Q: What is the target?

A: A tail assembly chaperone, or possibly one domain of it, with this sequence: MATRTATSKSPAAQAPDDKPFDFNLDAVKAEVESTPFRVHWNGRRFTFKHMQDLDSWELLAAADSGEANAVMGSLRLALGDEWEEFRKVPMPQYKLMPLFKAYQAHCGMDSGESSASSDS

Q: What is the starting binder, and where does it sit?

A: It is a nanobody, numbered sequentially along its chain: QVQLQESGGGLVQAGGSLRLSCAASGSIFSLNNLGWYRQAPGKQRELLASITATDSTNYADSVKDRFTISRDNAKNTVYLQINSLKPEDTAVYYCNSEFGIGLLIIGDYWGQGTQVTVSS

Modelled complex:
Amino acid sequence: MATRTATSKSPAAQAPDDKPFDFNLDAVKAEVESTPFRVHWNGRRFTFKHMQDLDSWELLAAADSGEANAVMGSLRLALGDEWEEFRKVPMPQYKLMPLFKAYQAHCGMDSGESSASSDS
Amino acid sequence: QVQLQESGGGLVQAGGSLRLSCAASGSIFSLNNLGWYRQAPGKQRELLASITATDSTNYADSVKDRFTISRDNAKNTVYLQINSLKPEDTAVYYCNSEFGIGLLIIGDYWGQGTQVTVSS
């Protein structure tokens, strides 16, 4: 009488919820493909997550202390595990602003097609 | 705290030109997206022109042949050149500065406006 019922599904925390809901946030997908932003700095490549993939709660928390802190927070979140290595080398101010502008441009112009400008 | 101050409005004859200026303080101006709006009495505020942090411009169809937006990051100033003015262009003109990271708008700032009056 050994039934295989129960099938020892250990992590109940992973079980789907089958109750009714008014909005399925899990089904929401980005309309634009998230292409990472790749930066050559200090002889190696660093990879920044696309801005639309950054944690909104962490960004808002950083922004609570102003625009400069939001910029710093976005870079830390974008680099993830690479952040500590990235910041070991001093960043001159004249490099920081162009870096952030290029990062914004990559994310704002990333439509899943060529990033080439369509200006005439 | 970001503050915006418009100037350059006034009374001008039809067919004339004005250059509107908007000086910003308290922001990382070069990272902001900038815009010019107008509002005539009894009408909704309408977007006329915008310029992104990466110098991409956009114009409302009603003004794209007559108006030119530009920015000078060294002076923290955005301009609107308004040519071939018509009495229908009579309105209060507002400058806007917007700072965002990815999809999040962190700051959205407005000036108090400058009056443009076009006489026939």

The site is mostly helical, with hydrophobic target residues such as Met51, Leu59 and Phe100 alongside polar ones such as Glu67 and Gln104. Structures and outcomes alike are computed predictions, with no experimental confirmation. Each variant is compared with the reference, the best design so far.

Q: How would binding shift with Ile28Leu/Thr54Asp?

A: It would probably not shift. In CDR1, Leu28 still packs against target Glu67 and Ala68 and reaches Met97, but loses a backbone hydrogen bond to Glu67. In CDR2, Asp54 gives up contact with target Ala105 and sits near the like-charged Asp110. Neither is kept.

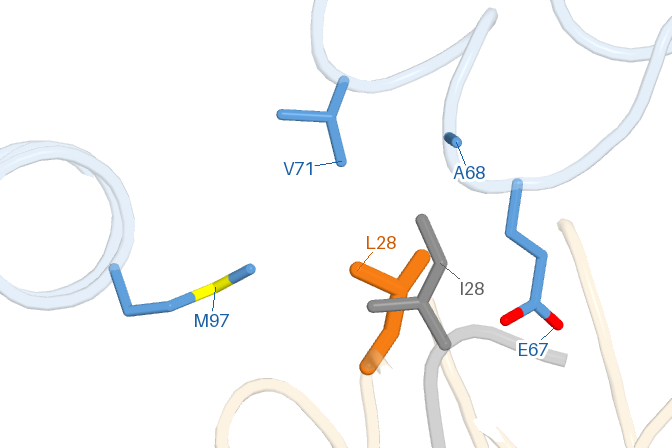
Ile28Leu near target Glu67, Ala68 and Met97, with the old side chain gray, the new one orange and target residues blue. The close-ups each come from a single predicted structure, whose polar contacts are dashed; a bond that most other predictions lack is treated as absent in the text.

Q: Is Asn32His/Gly107Ser better, worse or the same?

A: Better, by prediction. Asn32 in CDR1 only grazes target Glu67, and Gly107 in CDR3 has no stable contact. Both replacements hydrogen-bond to Glu67, plausibly satisfying its carboxylate. The pose also shifts, bringing binder Thr52 and Thr54 onto target Asp110. Both mutations enter the reference.

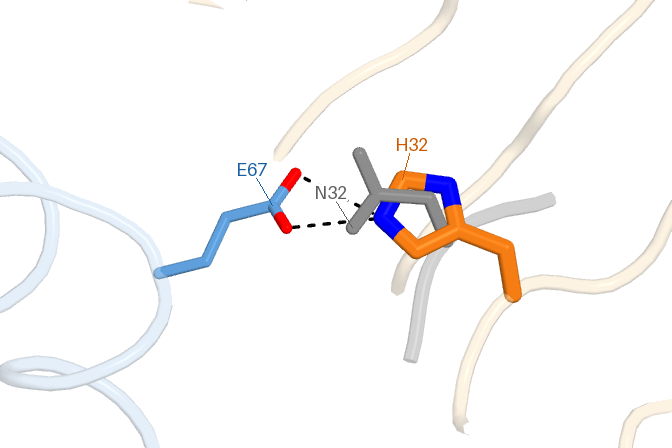
Asn32His beside target Glu67.

Q: Would Phe99Asp/Gly102Lys be a gain or a loss?

A: A large predicted loss. In the reference CDR3, Phe99 rests on target Glu67, Val71 and Phe100, while Gly102 brushes Met51 and Met109. Charges may suit these largely hydrophobic surroundings poorly, but the variant cannot be placed reliably, so its contacts are unknown.

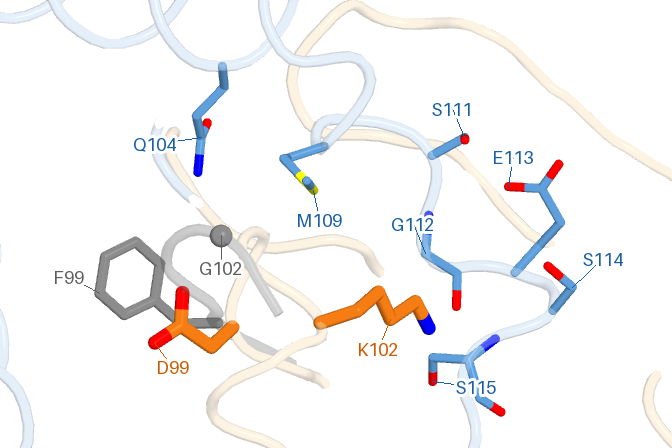
Phe99Asp/Gly102Lys laid onto the earlier pose, with target Gln104, Met109 and Ser111 to Ser115.

Q: Would Gly102Leu/Asp108Tyr bind any differently?

A: Yes, it is predicted to bind more weakly. Leu102 presses against target Met51, Gln52, Cys107 and Met109, where glycine makes little contact. Binder position 108 stays uninvolved, and Thr52 leaves target Ser111. The loop may need glycine's small size or flexibility, though the pair obscures the cause.

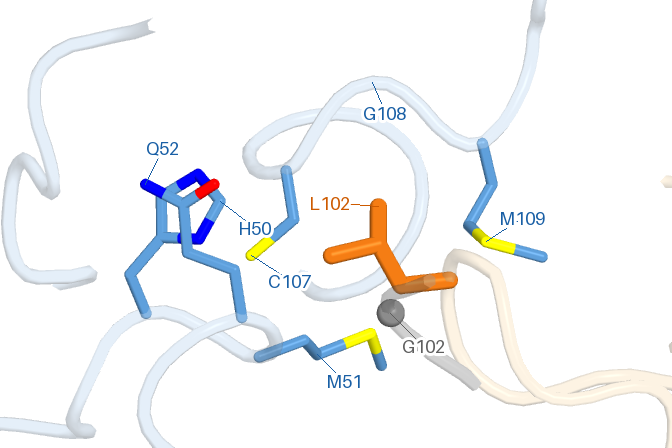
Gly102Leu among target Met51, Gln52, Cys107 and Met109.

Q: How does Gly100Leu rate for binding?

A: Beneficial, most likely. This CDR3 position keeps its backbone hydrogen bond to target Gln104, and binder Ser107 now also packs against target Glu67. The leucine gains no steady contact of its own, so the cause is unclear; it might restrain the loop. It joins the reference.

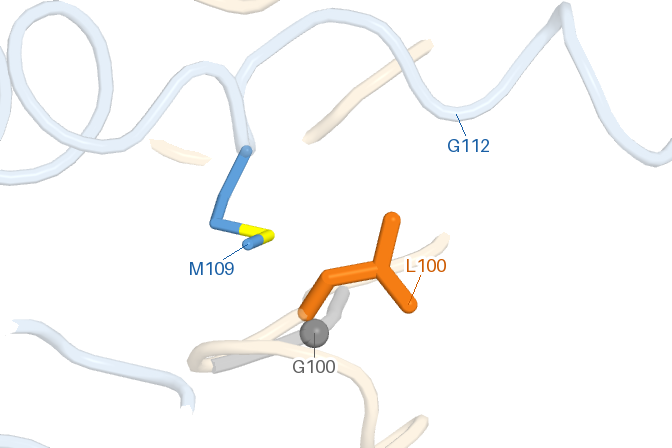
Gly100Leu with target Met109 and Gly112.

Q: True or false: Ser30Gly/Ala53Phe would favor binding.

A: False; predicted binding is about unchanged. CDR1 position 30 remains peripheral. In CDR2, Phe53 covers target Lys101, Gln104, Met109 and Asp110, far more than alanine does, while binder Leu103 loses target Met109. An aromatic ring may gain little on this mostly polar patch.

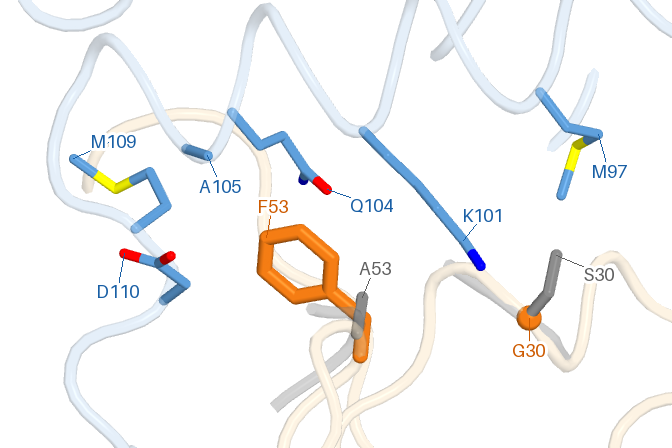
Ser30Gly/Ala53Phe near target Met97, Lys101, Gln104 and Asp110.

Q: What would Leu104Lys do to binding?

A: It would likely weaken it greatly. Leu104 in CDR3 nestles against target Ser56, Leu59 and Leu60, whereas lysine only skims Leu60. Other contacts go too, including binder Leu100's hydrogen bond to target Gln104. This suggests a hydrophobic anchor that a charged side chain cannot replace.

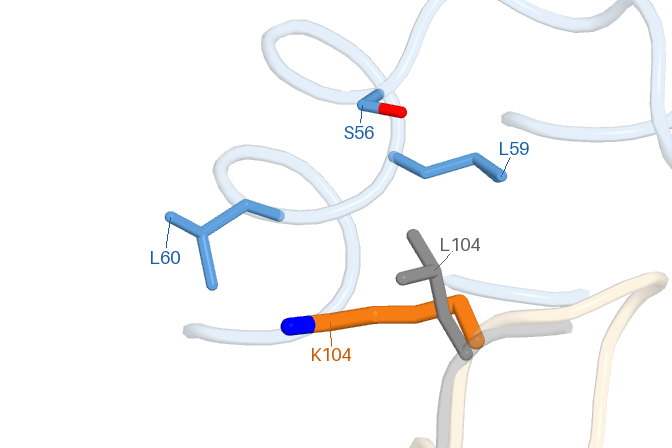
Leu104Lys beside target Ser56, Leu59 and Leu60.

Q: Is Ile28Leu/Asp108Thr better, worse or the same?

A: It is predicted to be better. Ile28 now packs only against target Glu67, and leucine adds Ala68 and Met97. Thr108 makes no lasting contact but removes a negative charge. The backbone hydrogen bond to target Gln104 passes from binder Leu100 to Leu31. Both mutations are carried forward, though neither can be credited alone.

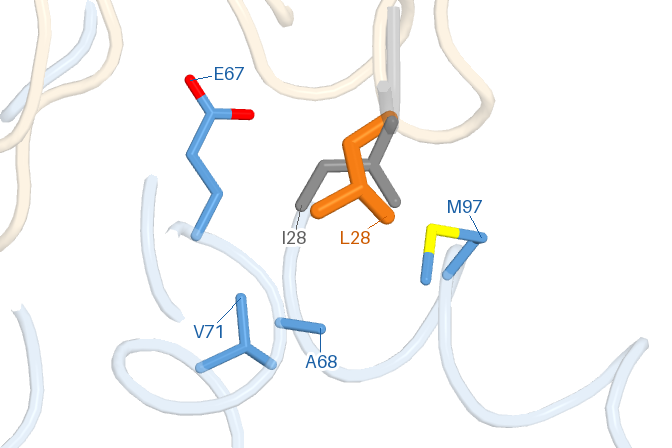
Ile28Leu with target Glu67, Ala68, Val71 and Met97.

Q: Is Ser30Tyr/Phe99Gly a gain or a loss?

A: A large loss, as modelled. Tyr30 gains packing on target Met97, but Gly99 abandons Val71 and Phe100 and scarcely reaches Glu67. Binder Leu31 and Tyr109 lose their hydrogen bonds to the target. Removing the ring plausibly leaves a hollow in the interface, though tyrosine may share the blame.

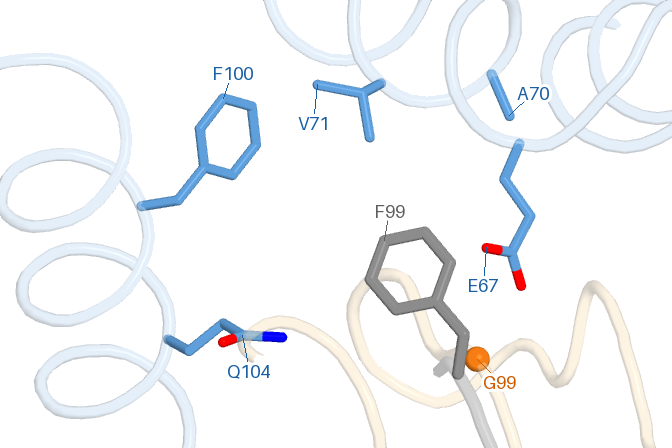
Phe99Gly facing target Glu67, Val71 and Phe100.

Q: Would Ser30Gly/Leu103Gly change binding?

A: No, essentially no change is predicted. Position 30 still only brushes target Met97 and Lys101. CDR3 position 103 loses its packing on target Gln52, and binder Leu28 slips off Met97. Leu103 apparently contributes little, perhaps because its partner is polar.

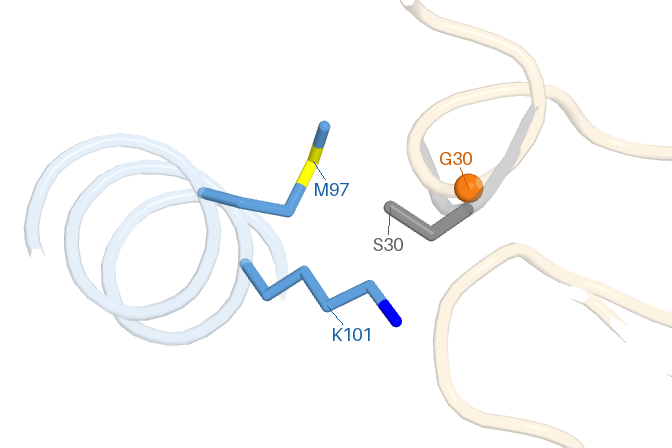
Ser30Gly near target Met97 and Lys101.

Q: How does Ser30Gly rate alone?

A: Neutral, most likely. Serine and glycine both make only glancing contact with target Met97 and Lys101, so the hydroxyl seems dispensable. The reference stays.

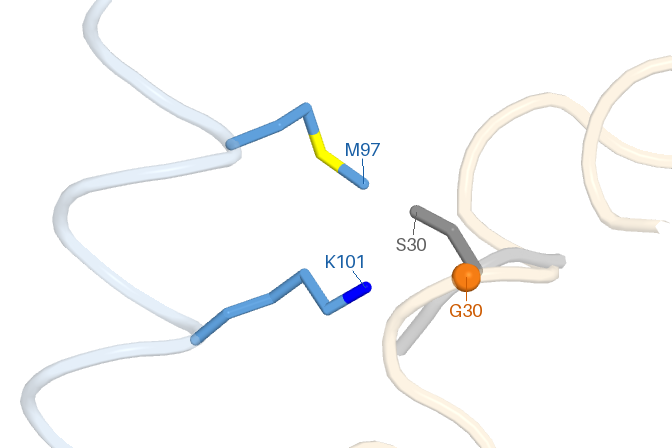
Ser30Gly with target Met97 and Lys101.

Q: True or false: Ser107Lys would favor binding.

A: False; it is expected to disfavor binding. Ser107 hydrogen-bonds to target Glu67 and packs against it. Despite its complementary charge, lysine forms no salt bridge and only grazes Glu67 and Ala63. A short donor seems to fit this spacing better.

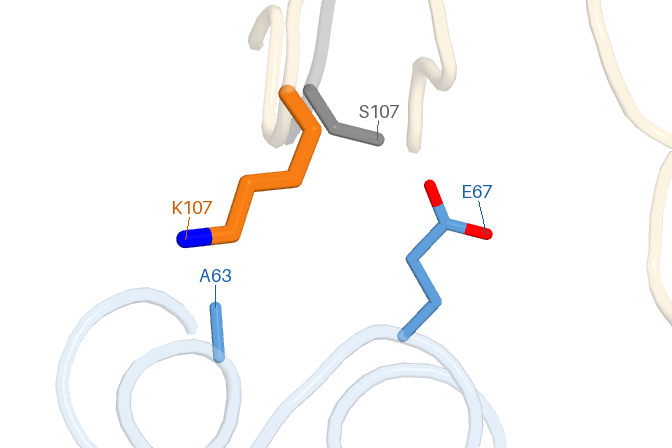
Ser107Lys beside target Ala63 and Glu67.

Q: How would binding shift with Thr54Asp alone?

A: It would probably stay about level. Thr54 packs against target Ala105 and Asp110 and hydrogen-bonds to the latter, while aspartate keeps only a faint contact with Ala105. Those interactions apparently count for little, and the mutation is not kept.

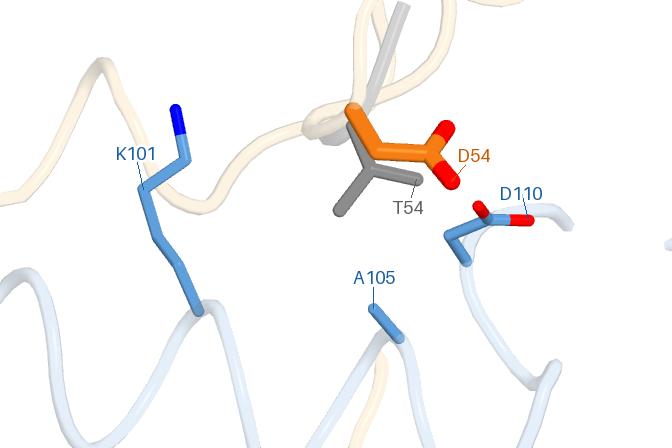
Thr54Asp near target Lys101, Ala105 and Asp110.

Q: Is Ser30Tyr/Gly102Leu better, worse or the same?

A: Far worse, by prediction. Both add packing where there was little: Tyr30 on target Met97, and Leu102 on Met51, Gln52, Cys107 and Met109. But the pose shifts, and binder Leu28, Leu31 and Leu103 lose contacts. The extra bulk may displace the binder, though neither mutation is tested alone.

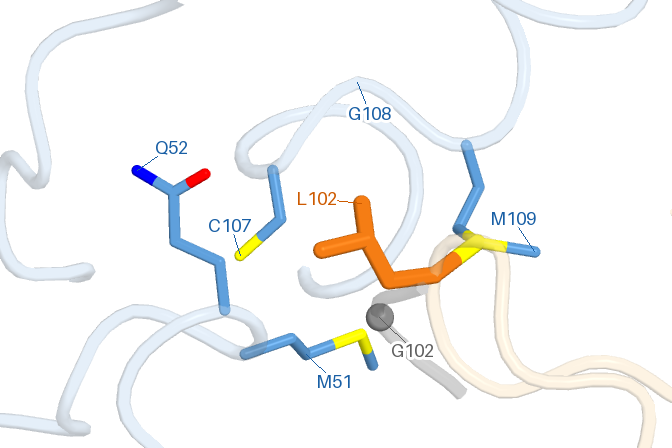
Gly102Leu against target Met51, Gln52, Cys107 and Met109.

Q: Would His32Arg/Ile101Met be a gain or a loss?

A: A large predicted loss. Arg32 replaces histidine's hydrogen bond to target Glu67 with a salt bridge. In CDR3, Met101 keeps isoleucine's contacts with target Leu59, Ala70, Ser74 and Phe100, but trades Met51 for Val71. The contacts don't explain so large a drop; either longer side chain might fit less well.

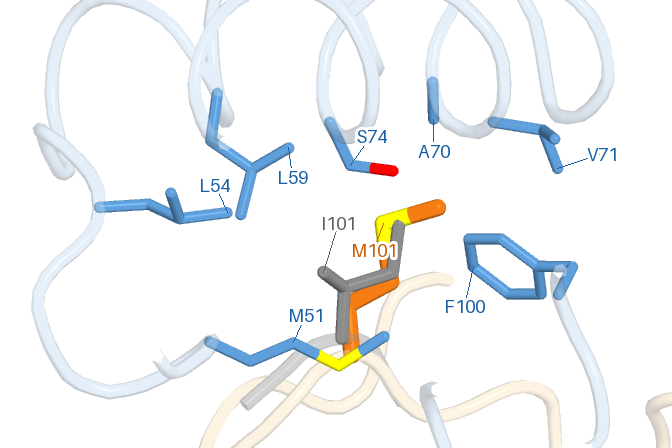
Ile101Met among target Met51, Leu59, Ala70, Val71, Ser74 and Phe100.

Q: Would Ser30Gly/Ile105Leu bind any differently?

A: No, about the same is expected. Position 30 stays at the margin, and neither isoleucine nor leucine at CDR3 position 105 engages the target steadily.

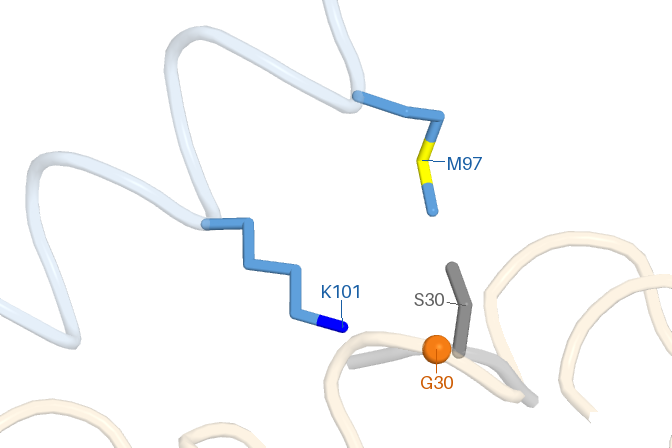
Ser30Gly alongside target Met97 and Lys101.

Q: Which design is best overall?

A: The one carrying Ile28Leu/Asn32His/Gly100Leu/Gly107Ser/Asp108Thr, which has a confidently modelled interface and is predicted to bind far better than the start: QVQLQESGGGLVQAGGSLRLSCAASGSLFSLHNLGWYRQAPGKQRELLASITATDSTNYADSVKDRFTISRDNAKNTVYLQINSLKPEDTAVYYCNSEFLIGLLIISTYWGQGTQVTVSS

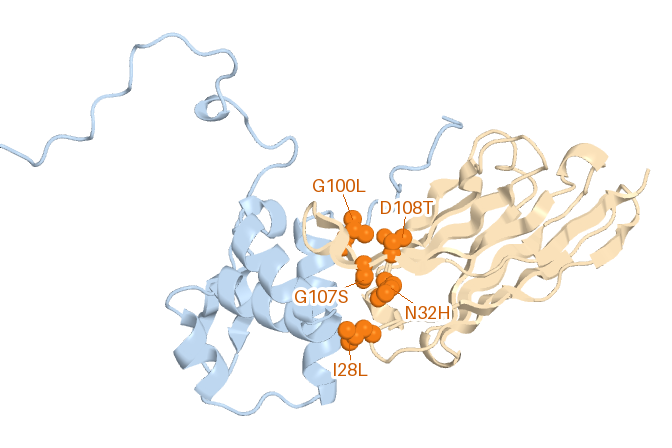
The final complex, with the target pale blue, the binder pale orange and side chains that differ from the start as orange spheres.

Q: What does this target want from a binder?

A: The predictions favor a hydrophobic CDR3: Phe99 on target Val71 and Phe100, Ile101 among Met51, Leu59 and Phe100, and Leu104 on Leu59 and Leu60. Of these three binder residues, only Leu104 is tested alone. Leucine is also preferred to glycine at binder position 100.

Around target Glu67, they favor neutral hydrogen-bond donors, supplied by binder His32, Ser107 and Tyr109. Binder Leu28 and Leu31 add packing near target Met97.

Binder positions 54, 103 and 105 tolerate the changes tried, and 30 tolerates glycine. The predictions argue against lysine at 104 or 107. Less certainly, since the evidence comes from paired mutations, they disfavor removing Phe99, enlarging Gly102, placing tyrosine at 30, or combining Arg32 with Met101.